The binder covers a surface of an OsmC-like protein from Alphaproteobacteria where the exposed edge of the C-terminal strand runs beside a helix, with a short second helix and neighbouring loops completing the site. The strand offers backbone hydrogen bonds, while the long helix presents small alanine patches among polar side chains.

Target sequence: MTFDMPARHHFKITAKCPTHSRTDASARHHQVVIDEPEIRGGTDVAATPLETMLSSYLACLNVISHFIADEMGIRLDDMSMALDAEFDTGGVSTQSPATLPFPNLTLTVNVTSDANDTQLAQLQSDLYARCPVTVIFTQAGSNIDATWNVTKI

Starting design, a 90-residue minibinder: QRHSTMTQTDVFITLMAAAVRELRKKGYSSAEIEAELERRIELRKYKSGHTLAYFDYPGNGRPVPFNLKPEYKTEEGLKKLIRRVIKEEE

Computed backbone of the complex, before any changes:
């Protein structure tokens, strides 16, 4: 059974901020806790805002890549990822004007698949077009250096 | 067990080779394939200084960005790559 999707979907997110560094965000009936490390005056009970944002980027890659794999009739098993996101602190600091917050992103994806190299190339191409967080980074001019390490079934 | 490592340049070249094979099956000459691939690929330069290669792999008007090795981020380097892939797929 497929449902028709509207042209626009509205996300409604609310938050309570128990402290200056802690944000308890609500999305539907779920909660995401976000904080800061103690060295920056937080309580270190959860990932930072930027760590949470970067984690959601990886989650988006996981969800969309499996959606595409399903459309193509191929398997993606045992997916894991590593990300090194270079952050330009100038925009937060008054000592340097803001430019591009994430100039360089290095992404490694590890996965097991029954796909051949052409299918894997097509999946990756489709992913870069269809992952909304990837699109945000590329439209901002971020350099994404992505490598997939595939174990073949 | 078999393993494959694919950078964005590897993905781009793999898709280009597949497009060359498809166009040859349709009867395109090497010169026609070169012209078609040049039409499907556009280099875009951003204010950040980064250059991305947009490739409309299926030819459907929806190009996708690739971060290629530096030598392929110029018009001359890209043309050389296209000609090389066409020759390799003869």
């Amino acid at each position: 059974m497929t449902f028709d999707m509207p042209a626009r979907h509205h996300f409604k997110i609310t938050a309570k901020c128990p402290t200056h560094s802690r944000t308890d965000a609500s999305a539907r009936h779920h909660q995401v806790v976000i904080d800061e490390p103690e060295i920056r005056g937080g309580t270190d009970v959860a990932a930072t805002p930027l760590e949470t944002m970067l984690s959601s980027y990886l989650a988006c890659l996981n969800v969309i890549s499996h959606f595409i794999a399903d459309e193509m009739g191929i398997r993606l098993d045992d997916m894991s990822m590593a990300l090194d996101a270079e952050f330009d602190t100038g925009g937060v600091s008054t000592q340097s004007p803001a430019t591009l917050p994430f100039p360089n992103l290095t992404l490694t994806v590890n996965v097991t698949s029954d796909a051949n190299d052409t299918q894997l190339a097509q999946l990756q191409s489709d992913l870069y077009a269809r992952c909304p967080v990837t699109v945000i980074f590329t439209q901002a001019g971020s350099n994404i250096d992505a490598t997939w390490n595939v174990t073949k079934i | 067990q078999r393993h494959s490592t694919m950078t964005q340049t590897d993905v781009f070249i793999t898709l280009m080779a597949a497009a060359v094979r498809e166009l040859r099956k349709k009867g395109y000459s090497s010169a026609e394939i070169e012209a078609e691939l040049e039409r499907r690929i556009e280099l875009r330069k951003y204010k950040s200084g980064h250059t991305l290669a947009y490739f409309d792999y299926p030819g459907n008007g929806r190009p996708v960005p690739f971060n290629l090795k530096p030598e392929y981020k110029t018009e001359e380097g890209l043309k050389k790559l296209i000609r090389r892939v066409i020759k390799e797929e003869e």

The binder's first strand pairs with the target's strand from Trp148 to Lys152, and its first helix lies against target Ala121. Its fourth strand meets the target around Tyr128 and Ala129, and other strands and loops gather near target Asn143. All structures and changes in binding described here are computed predictions, not measurements. Each variant is made from, and compared with, the best design so far, called the reference.

## Variant 1: K73R

Lys73, in a binder loop, only grazes target Asn143. Swapping it for arginine is predicted to be tolerated, and the reference stays as it is. Arg73 finds no lasting partner, and binder His50 loses contact with target Ser142. Position 73 probably lies too far out to matter much.

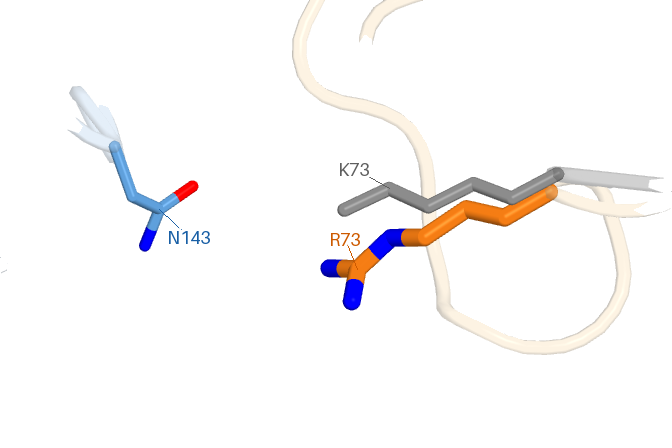
K73R beside target Asn143, with the old side chain in gray, the new one in orange and the target in blue. Throughout, dashed lines are the polar contacts of just the one model drawn; a bond that most other predictions lack is treated as absent in the text.

## Variant 2: V64L

Val64, on the binder's fourth strand, rests against target Ser125, Tyr128 and Ala129. With leucine there, the design is predicted to bind worse. No reliable pose emerges, so the new contacts are unknown, but a longer side chain may not fit where compact, strand-favouring valine meets the helix.

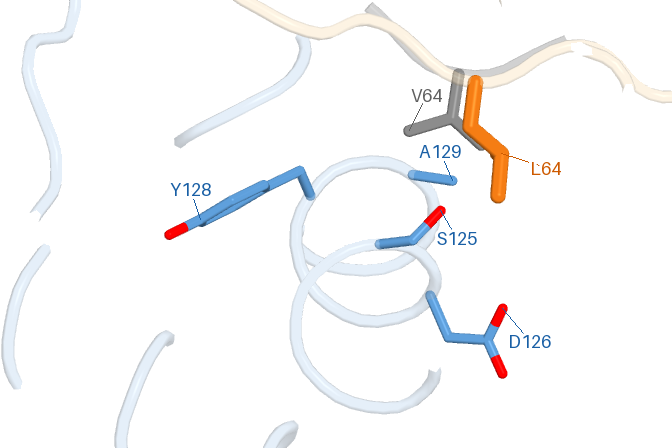
V64L with target Ser125, Asp126, Tyr128 and Ala129.

## Variant 3: S4F

Ser4, on the binder's first strand, hydrogen-bonds to target Asp117 and pairs backbone to backbone with target Val150. Phenylalanine here is expected to hurt. The complex cannot be modelled with confidence; one possibility is that the ring is too bulky for the space between the target's strand and helix.

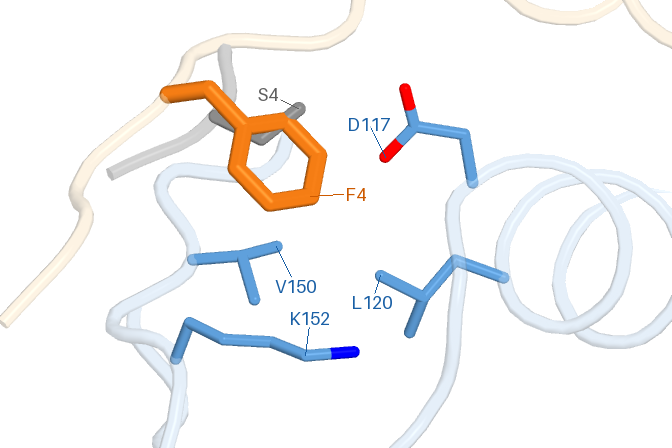
S4F with target Asp117, Leu120, Val150 and Lys152.

## Variant 4: K73Y

This swap puts tyrosine in place of binder Lys73, at the fringe of target Asn143. Predicted binding is essentially unchanged, and the starting design remains the reference. Like arginine, tyrosine makes no stable contact, which suggests that this loop position contributes little.

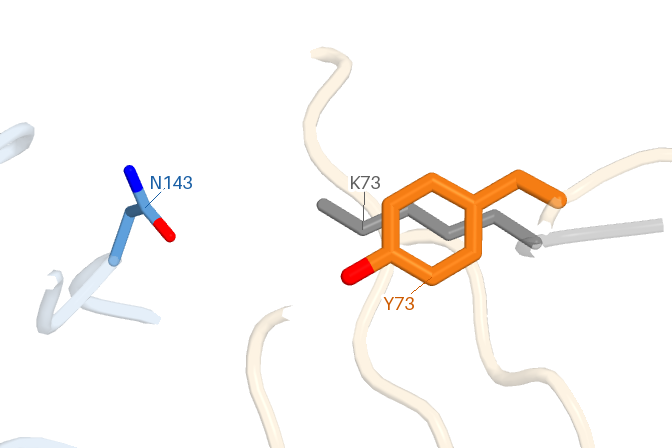
K73Y near target Asn143.

## Variant 5: A18D

Ala18, on the binder's first helix, sits just within reach of target Thr118. Aspartate brings a predicted gain, and A18D joins the reference. Asp18 itself only brushes target Thr118 and Gln122, but binder Tyr57 gains a hydrogen bond to Gln122 and binder Asn60 settles against target Ala129. Binder Gln8 loses its bond to the backbone of target Ile144, and His50 its contact with target Ser142. A polar residue may suit this polar rim and help seat the nearby loop, though its own contacts hardly explain the result.

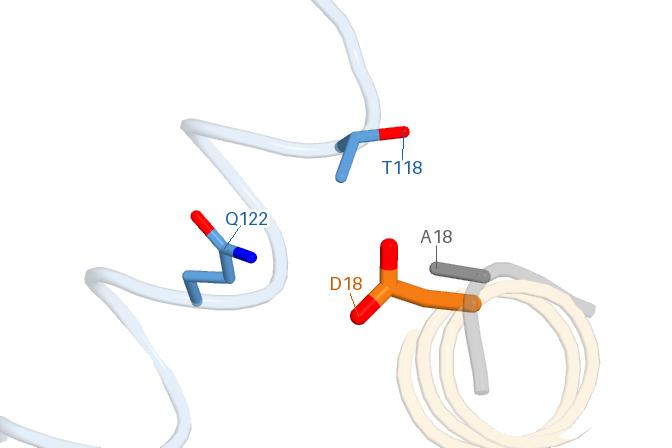
A18D with target Thr118 and Gln122.

## Variant 6: S4I+H50I+N60D

Binder Ser4 bonds to target Asp117 and Val150. His50, on the binder's third strand, bonds to the backbone of target Pro103 and touches Asn143, while the binder's loop residue Asn60 bonds to target Ser125 and touches Ala129. Together the swaps are predicted to be damaging.

Ile4 keeps the strand pairing and lies against target Val150 and Lys152. Ile50 still touches Asn143 but cannot make histidine's hydrogen bond. Asp60 disengages, perhaps repelled by target Asp126, and binder Arg62 and Val64 lose contacts on the same helix. No single swap can be blamed.

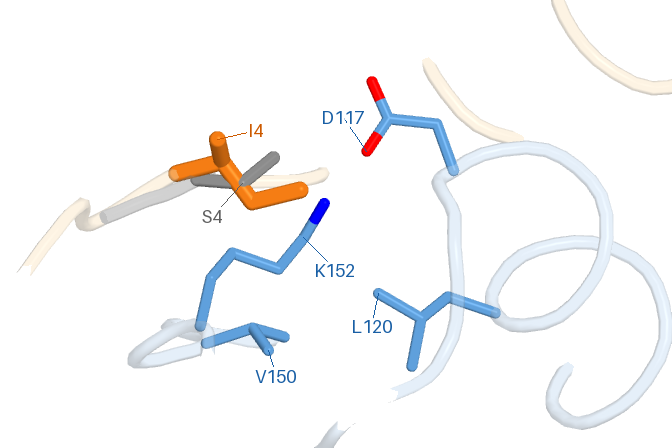
S4I with target Asp117, Leu120, Val150 and Lys152.

## Variant 7: R2Q+T5S+V64F

In the binder's first strand, Arg2 pairs with target Lys152, despite their like charges, and Thr5 hydrogen-bonds to target Asn149. Binder Val64 sits on target Tyr128 and Ala129. The result is a large predicted loss, with no trustworthy pose. Crowding at position 64 would agree with V64L, but the first-strand swaps may also contribute.

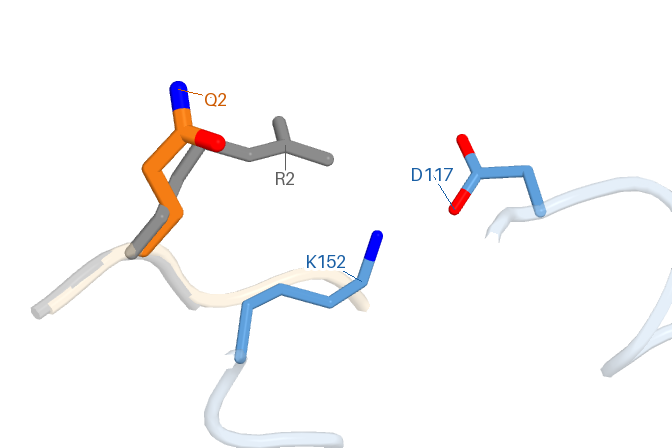
R2Q with target Asp117 and Lys152.

## Variant 8: Q1L+R2Y+T14H

At the binder's N-terminus, Gln1 leans on target Thr151 and Arg2 pairs with target Lys152; on its first helix, Thr14 meets target Ala121. This variant is predicted to bind far worse. Its placement is too uncertain to reveal a cause. Both this and the previous variant replace Arg2, which hints at a role for that residue without isolating it.

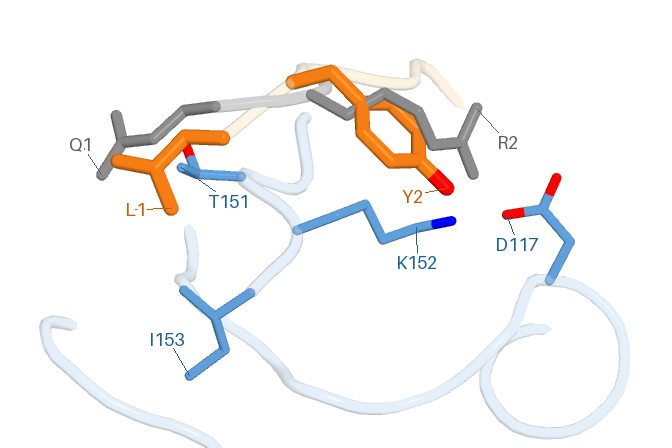
R2Y and Q1L with target Asp117, Thr151, Lys152 and Ile153.

## Variant 9: S4I+Y46L+Y57R

Binder Ser4 bonds to target Asp117 and Val150. Tyr46, on the binder's second strand, bonds to the backbone of target Thr138 and covers Gly141, and Tyr57, in a binder loop, bonds to target Gln122. The combination is predicted to be advantageous, and all three swaps enter the reference.

Ile4 trades the Asp117 bond for nonpolar contact with target Val150 and Lys152, and Leu46 lies against target Asn143. Arg57 hydrogen-bonds to target Ser125 and forms a salt bridge with Asp126. Binder Asp18 takes over bonding to Gln122, Gln8 regains the target's Ile144 backbone, and His50 switches its bond from target Pro103 to Asn104. Charge pairing and closer strand packing are plausible causes, but the credit cannot be divided, and S4I also appears in a predicted loss.

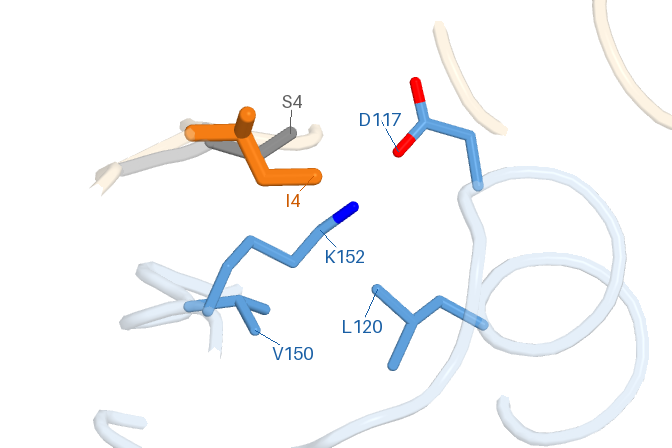
S4I among target Asp117, Leu120, Val150 and Lys152.

## Variant 10: Q8H+R57I+N60R

Gln8, on the binder's first helix, bonds to the backbone of target Ile144 and touches Ala146. Binder Arg57 and Asn60 both make polar links to target Ser125 and Asp126. These swaps are expected to hurt badly. His8 keeps only the Ala146 contact, and Ile57 gives up both hydrogen bond and salt bridge. Arg60 reaches Ser125 and the backbone of target Gln122, but binder Val64 slips off target Ala129. The new bonds apparently cannot offset the combined disruption.

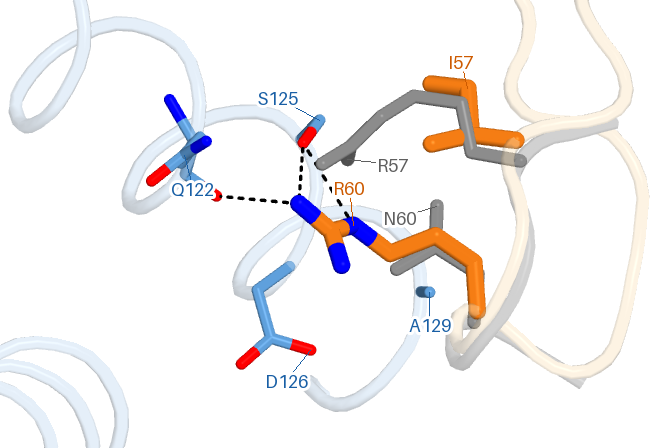
N60R and R57I with target Gln122, Ser125, Asp126 and Ala129.

## Variant 11: H3F

His3, on the binder's first strand, lies against target Thr151 and hydrogen-bonds to it. Phenylalanine gives a predicted loss. The new ring contacts target Asn149 and Val150 instead and has no polar atom to offer, suggesting that the bond to Thr151 is worth more than extra nonpolar surface.

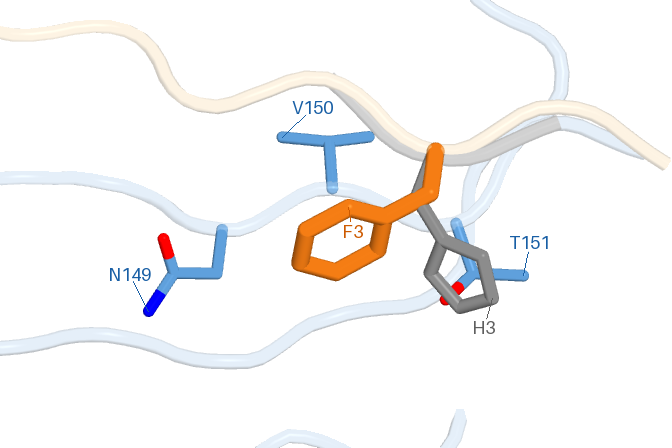
H3F with target Asn149, Val150 and Thr151.

## Variant 12: Q8F+R57S+F66T

Binder Gln8 bonds to the target's Ile144 backbone, Arg57 engages target Ser125 and Asp126, and Phe66, on the binder's fourth strand, skims Ser125. Replacing them is predicted to be severely damaging. Phe8 nestles against target Tyr128, Ile144 and Ala146, but Ser57 and Thr66 hold on to nothing, and binder Leu15 and Asp18 lose their links to target Gln122. The added aromatic contact seems a poor exchange for the lost polar bonds and helix contacts.

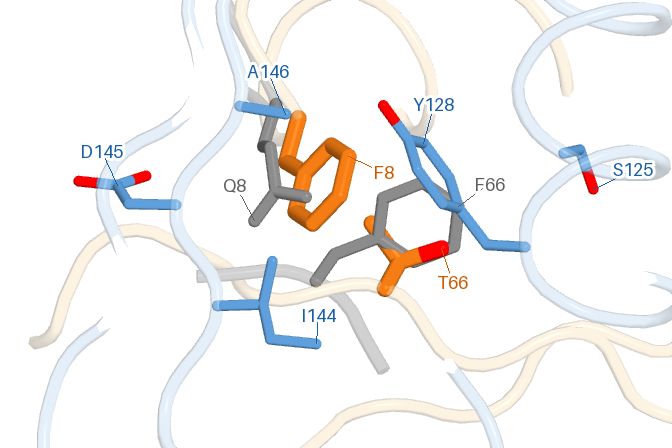
Q8F and F66T with target Ser125, Tyr128, Ile144, Asp145 and Ala146.

## Variant 13: S48W+N60Y+N67H

All three positions are in binder loops. Ser48 lies loosely by target Leu100, Pro103, Gly141 and Asn143, Asn60 bonds to target Ser125 and Asp126, and Asn67 hovers over target Asn143 to Asp145. A large predicted loss follows.

Trp48 reaches target Thr99, Leu100 and the Ala140 backbone, and His67 bonds to target Asn143 and the Ile144 backbone. Tyr60, however, merely rests on Asp126, and binder Ile4, Thr14 and Asp18 each lose contact elsewhere in the site. The larger side chains may shift the whole binder, so that local additions come at a distant cost.

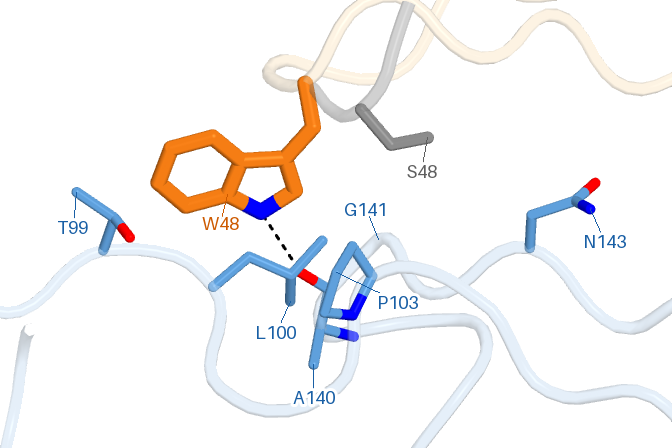
S48W with target Thr99, Leu100, Pro103, Ala140, Gly141 and Asn143.

## Variant 14: I4L

Binder Ile4 pairs with the backbone of target Val150 and sets its side chain against Val150 and Lys152. The leucine version is predicted to bind worse. Backbone pairing survives, but the side-chain contacts disappear. Taken with S4F, this suggests that hydrophobicity alone is not enough and that isoleucine's beta-branched shape suits the strand.

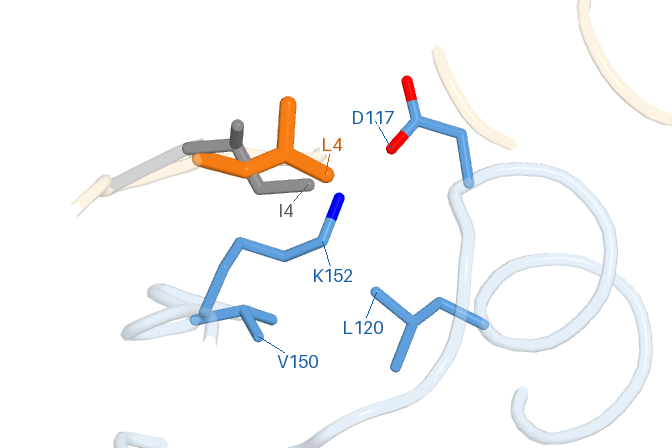
I4L with target Asp117, Leu120, Val150 and Lys152.

## Variant 15: H3N+L46D+K79R

Binder His3 bonds to and rests on target Thr151, Leu46 touches target Asn143, and Lys79, on the binder's third helix, has no regular target partner. The set is expected to hurt. Asn3 preserves the hydrogen bond without the ring's packing, Asp46 leaves Asn143 and only grazes target Gly141, and Arg79 stays unengaged. Lost packing at position 3 or 46 could account for the result.

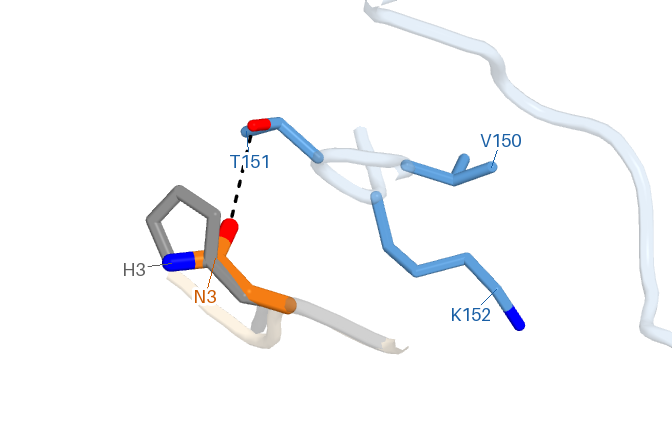
H3N with target Val150, Thr151 and Lys152.

## Variant 16: L52K

Leu52, on the binder's third strand, makes only glancing contact with target Asn143. Lysine is expected to help greatly, and L52K is carried into the reference. Lys52 hydrogen-bonds to Asn143 and to the backbone of target Ile144, while binder Gln8 gives up its own bond to that backbone. Binder Asn67 now bonds to target Asp145, and Arg57 adds packing against target Ser125. The long, amine-tipped side chain probably satisfies polar groups that leucine cannot.

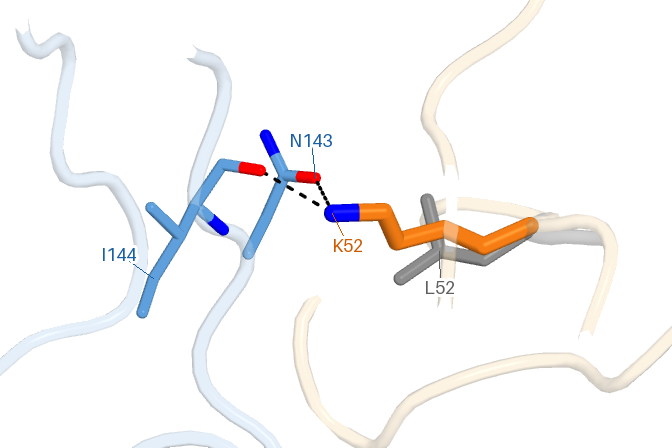
L52K with target Asn143 and Ile144.

## Variant 17: T14I+K47P+R57Y

Binder Thr14 rests on target Thr118 and Ala121, the binder's loop residue Lys47 skirts target Leu100, Ala140 and Gly141, and Arg57 holds target Ser125 and Asp126. The swaps are predicted to be tolerated, with no clear gain, so the reference stands. Ile14 extends to target Asp117, Pro47 meets Gly141, and Tyr57 bonds to target Gln122 as binder Asp18 lets go of it. Either the salt bridge is dispensable or the new contacts compensate for it.

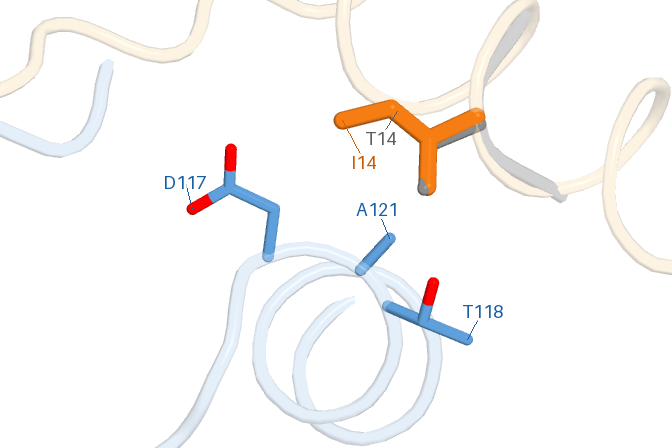
T14I with target Asp117, Thr118 and Ala121.

## Variant 18: L15I

Leu15, on the binder's first helix, fits against target Ala121 and Gln122. Isoleucine is predicted to be damaging. It keeps Ala121 but moves from Gln122 to target Ser125. Branching close to the backbone is generally less favourable in a helix, and may also spoil the fit between these two helices.

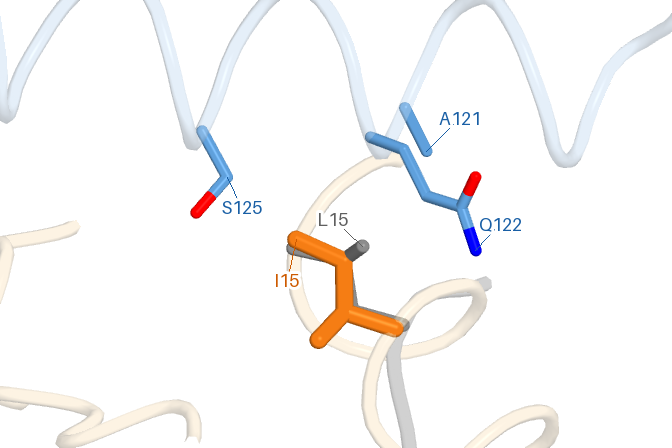
L15I with target Ala121, Gln122 and Ser125.

## The resulting design

The best design is variant 16, which carries S4I+A18D+Y46L+L52K+Y57R. It is predicted to bind far better than the start, and its interface is modelled with confidence.

Final sequence: QRHITMTQTDVFITLMADAVRELRKKGYSSAEIEAELERRIELRKLKSGHTKAYFDRPGNGRPVPFNLKPEYKTEEGLKKLIRRVIKEEE

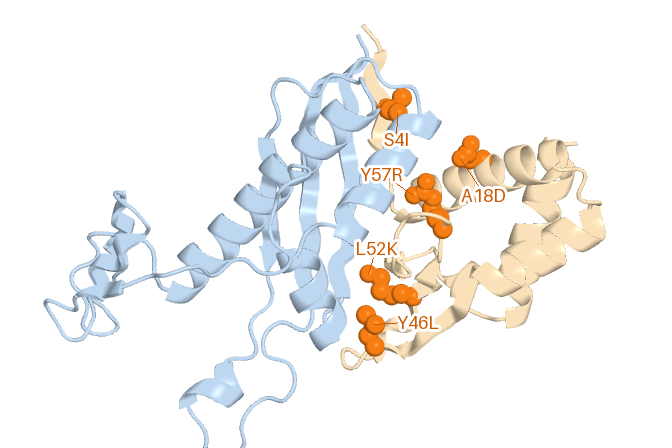
The whole final complex, with the target in pale blue, the binder in pale orange and side chains that differ from the start as orange spheres.

## What this target wants

The predictions favour a binder strand paired with target Trp148, Val150 and Lys152 through binder positions 6, 4 and 2. Along it, they prefer histidine at 3, which both bonds to and covers target Thr151, and isoleucine over leucine at 4. Binder Arg2 and Thr5 look worth keeping, although they are replaced only in combinations. Binder Met6 contacts target Leu120 and Ala121 but is untested.

Against the target's helix, the favoured side chains are closely fitted nonpolar ones, leucine at binder position 15 and valine at 64, with polar residues around them. Binder Asp18 bonds to target Gln122 and Asn60 to target Ser125, and every combination that replaces Asn60 is a predicted loss. Position 57 appears to want a long hydrogen-bonding side chain, either arginine for target Ser125 and Asp126 or tyrosine for Gln122.

The strongest predicted gain from a single swap comes from lysine at binder position 52, donating hydrogen bonds to target Asn143 and the Ile144 backbone, with binder Leu46, His50 and Asn67 engaging the same region. Position 73 seems indifferent. The predictions argue against phenylalanine at 3 or 4, larger residues at 64, and combinations that exchange polar bonds for bulk. They also warn against treating leucine and isoleucine as interchangeable at 4 and 15.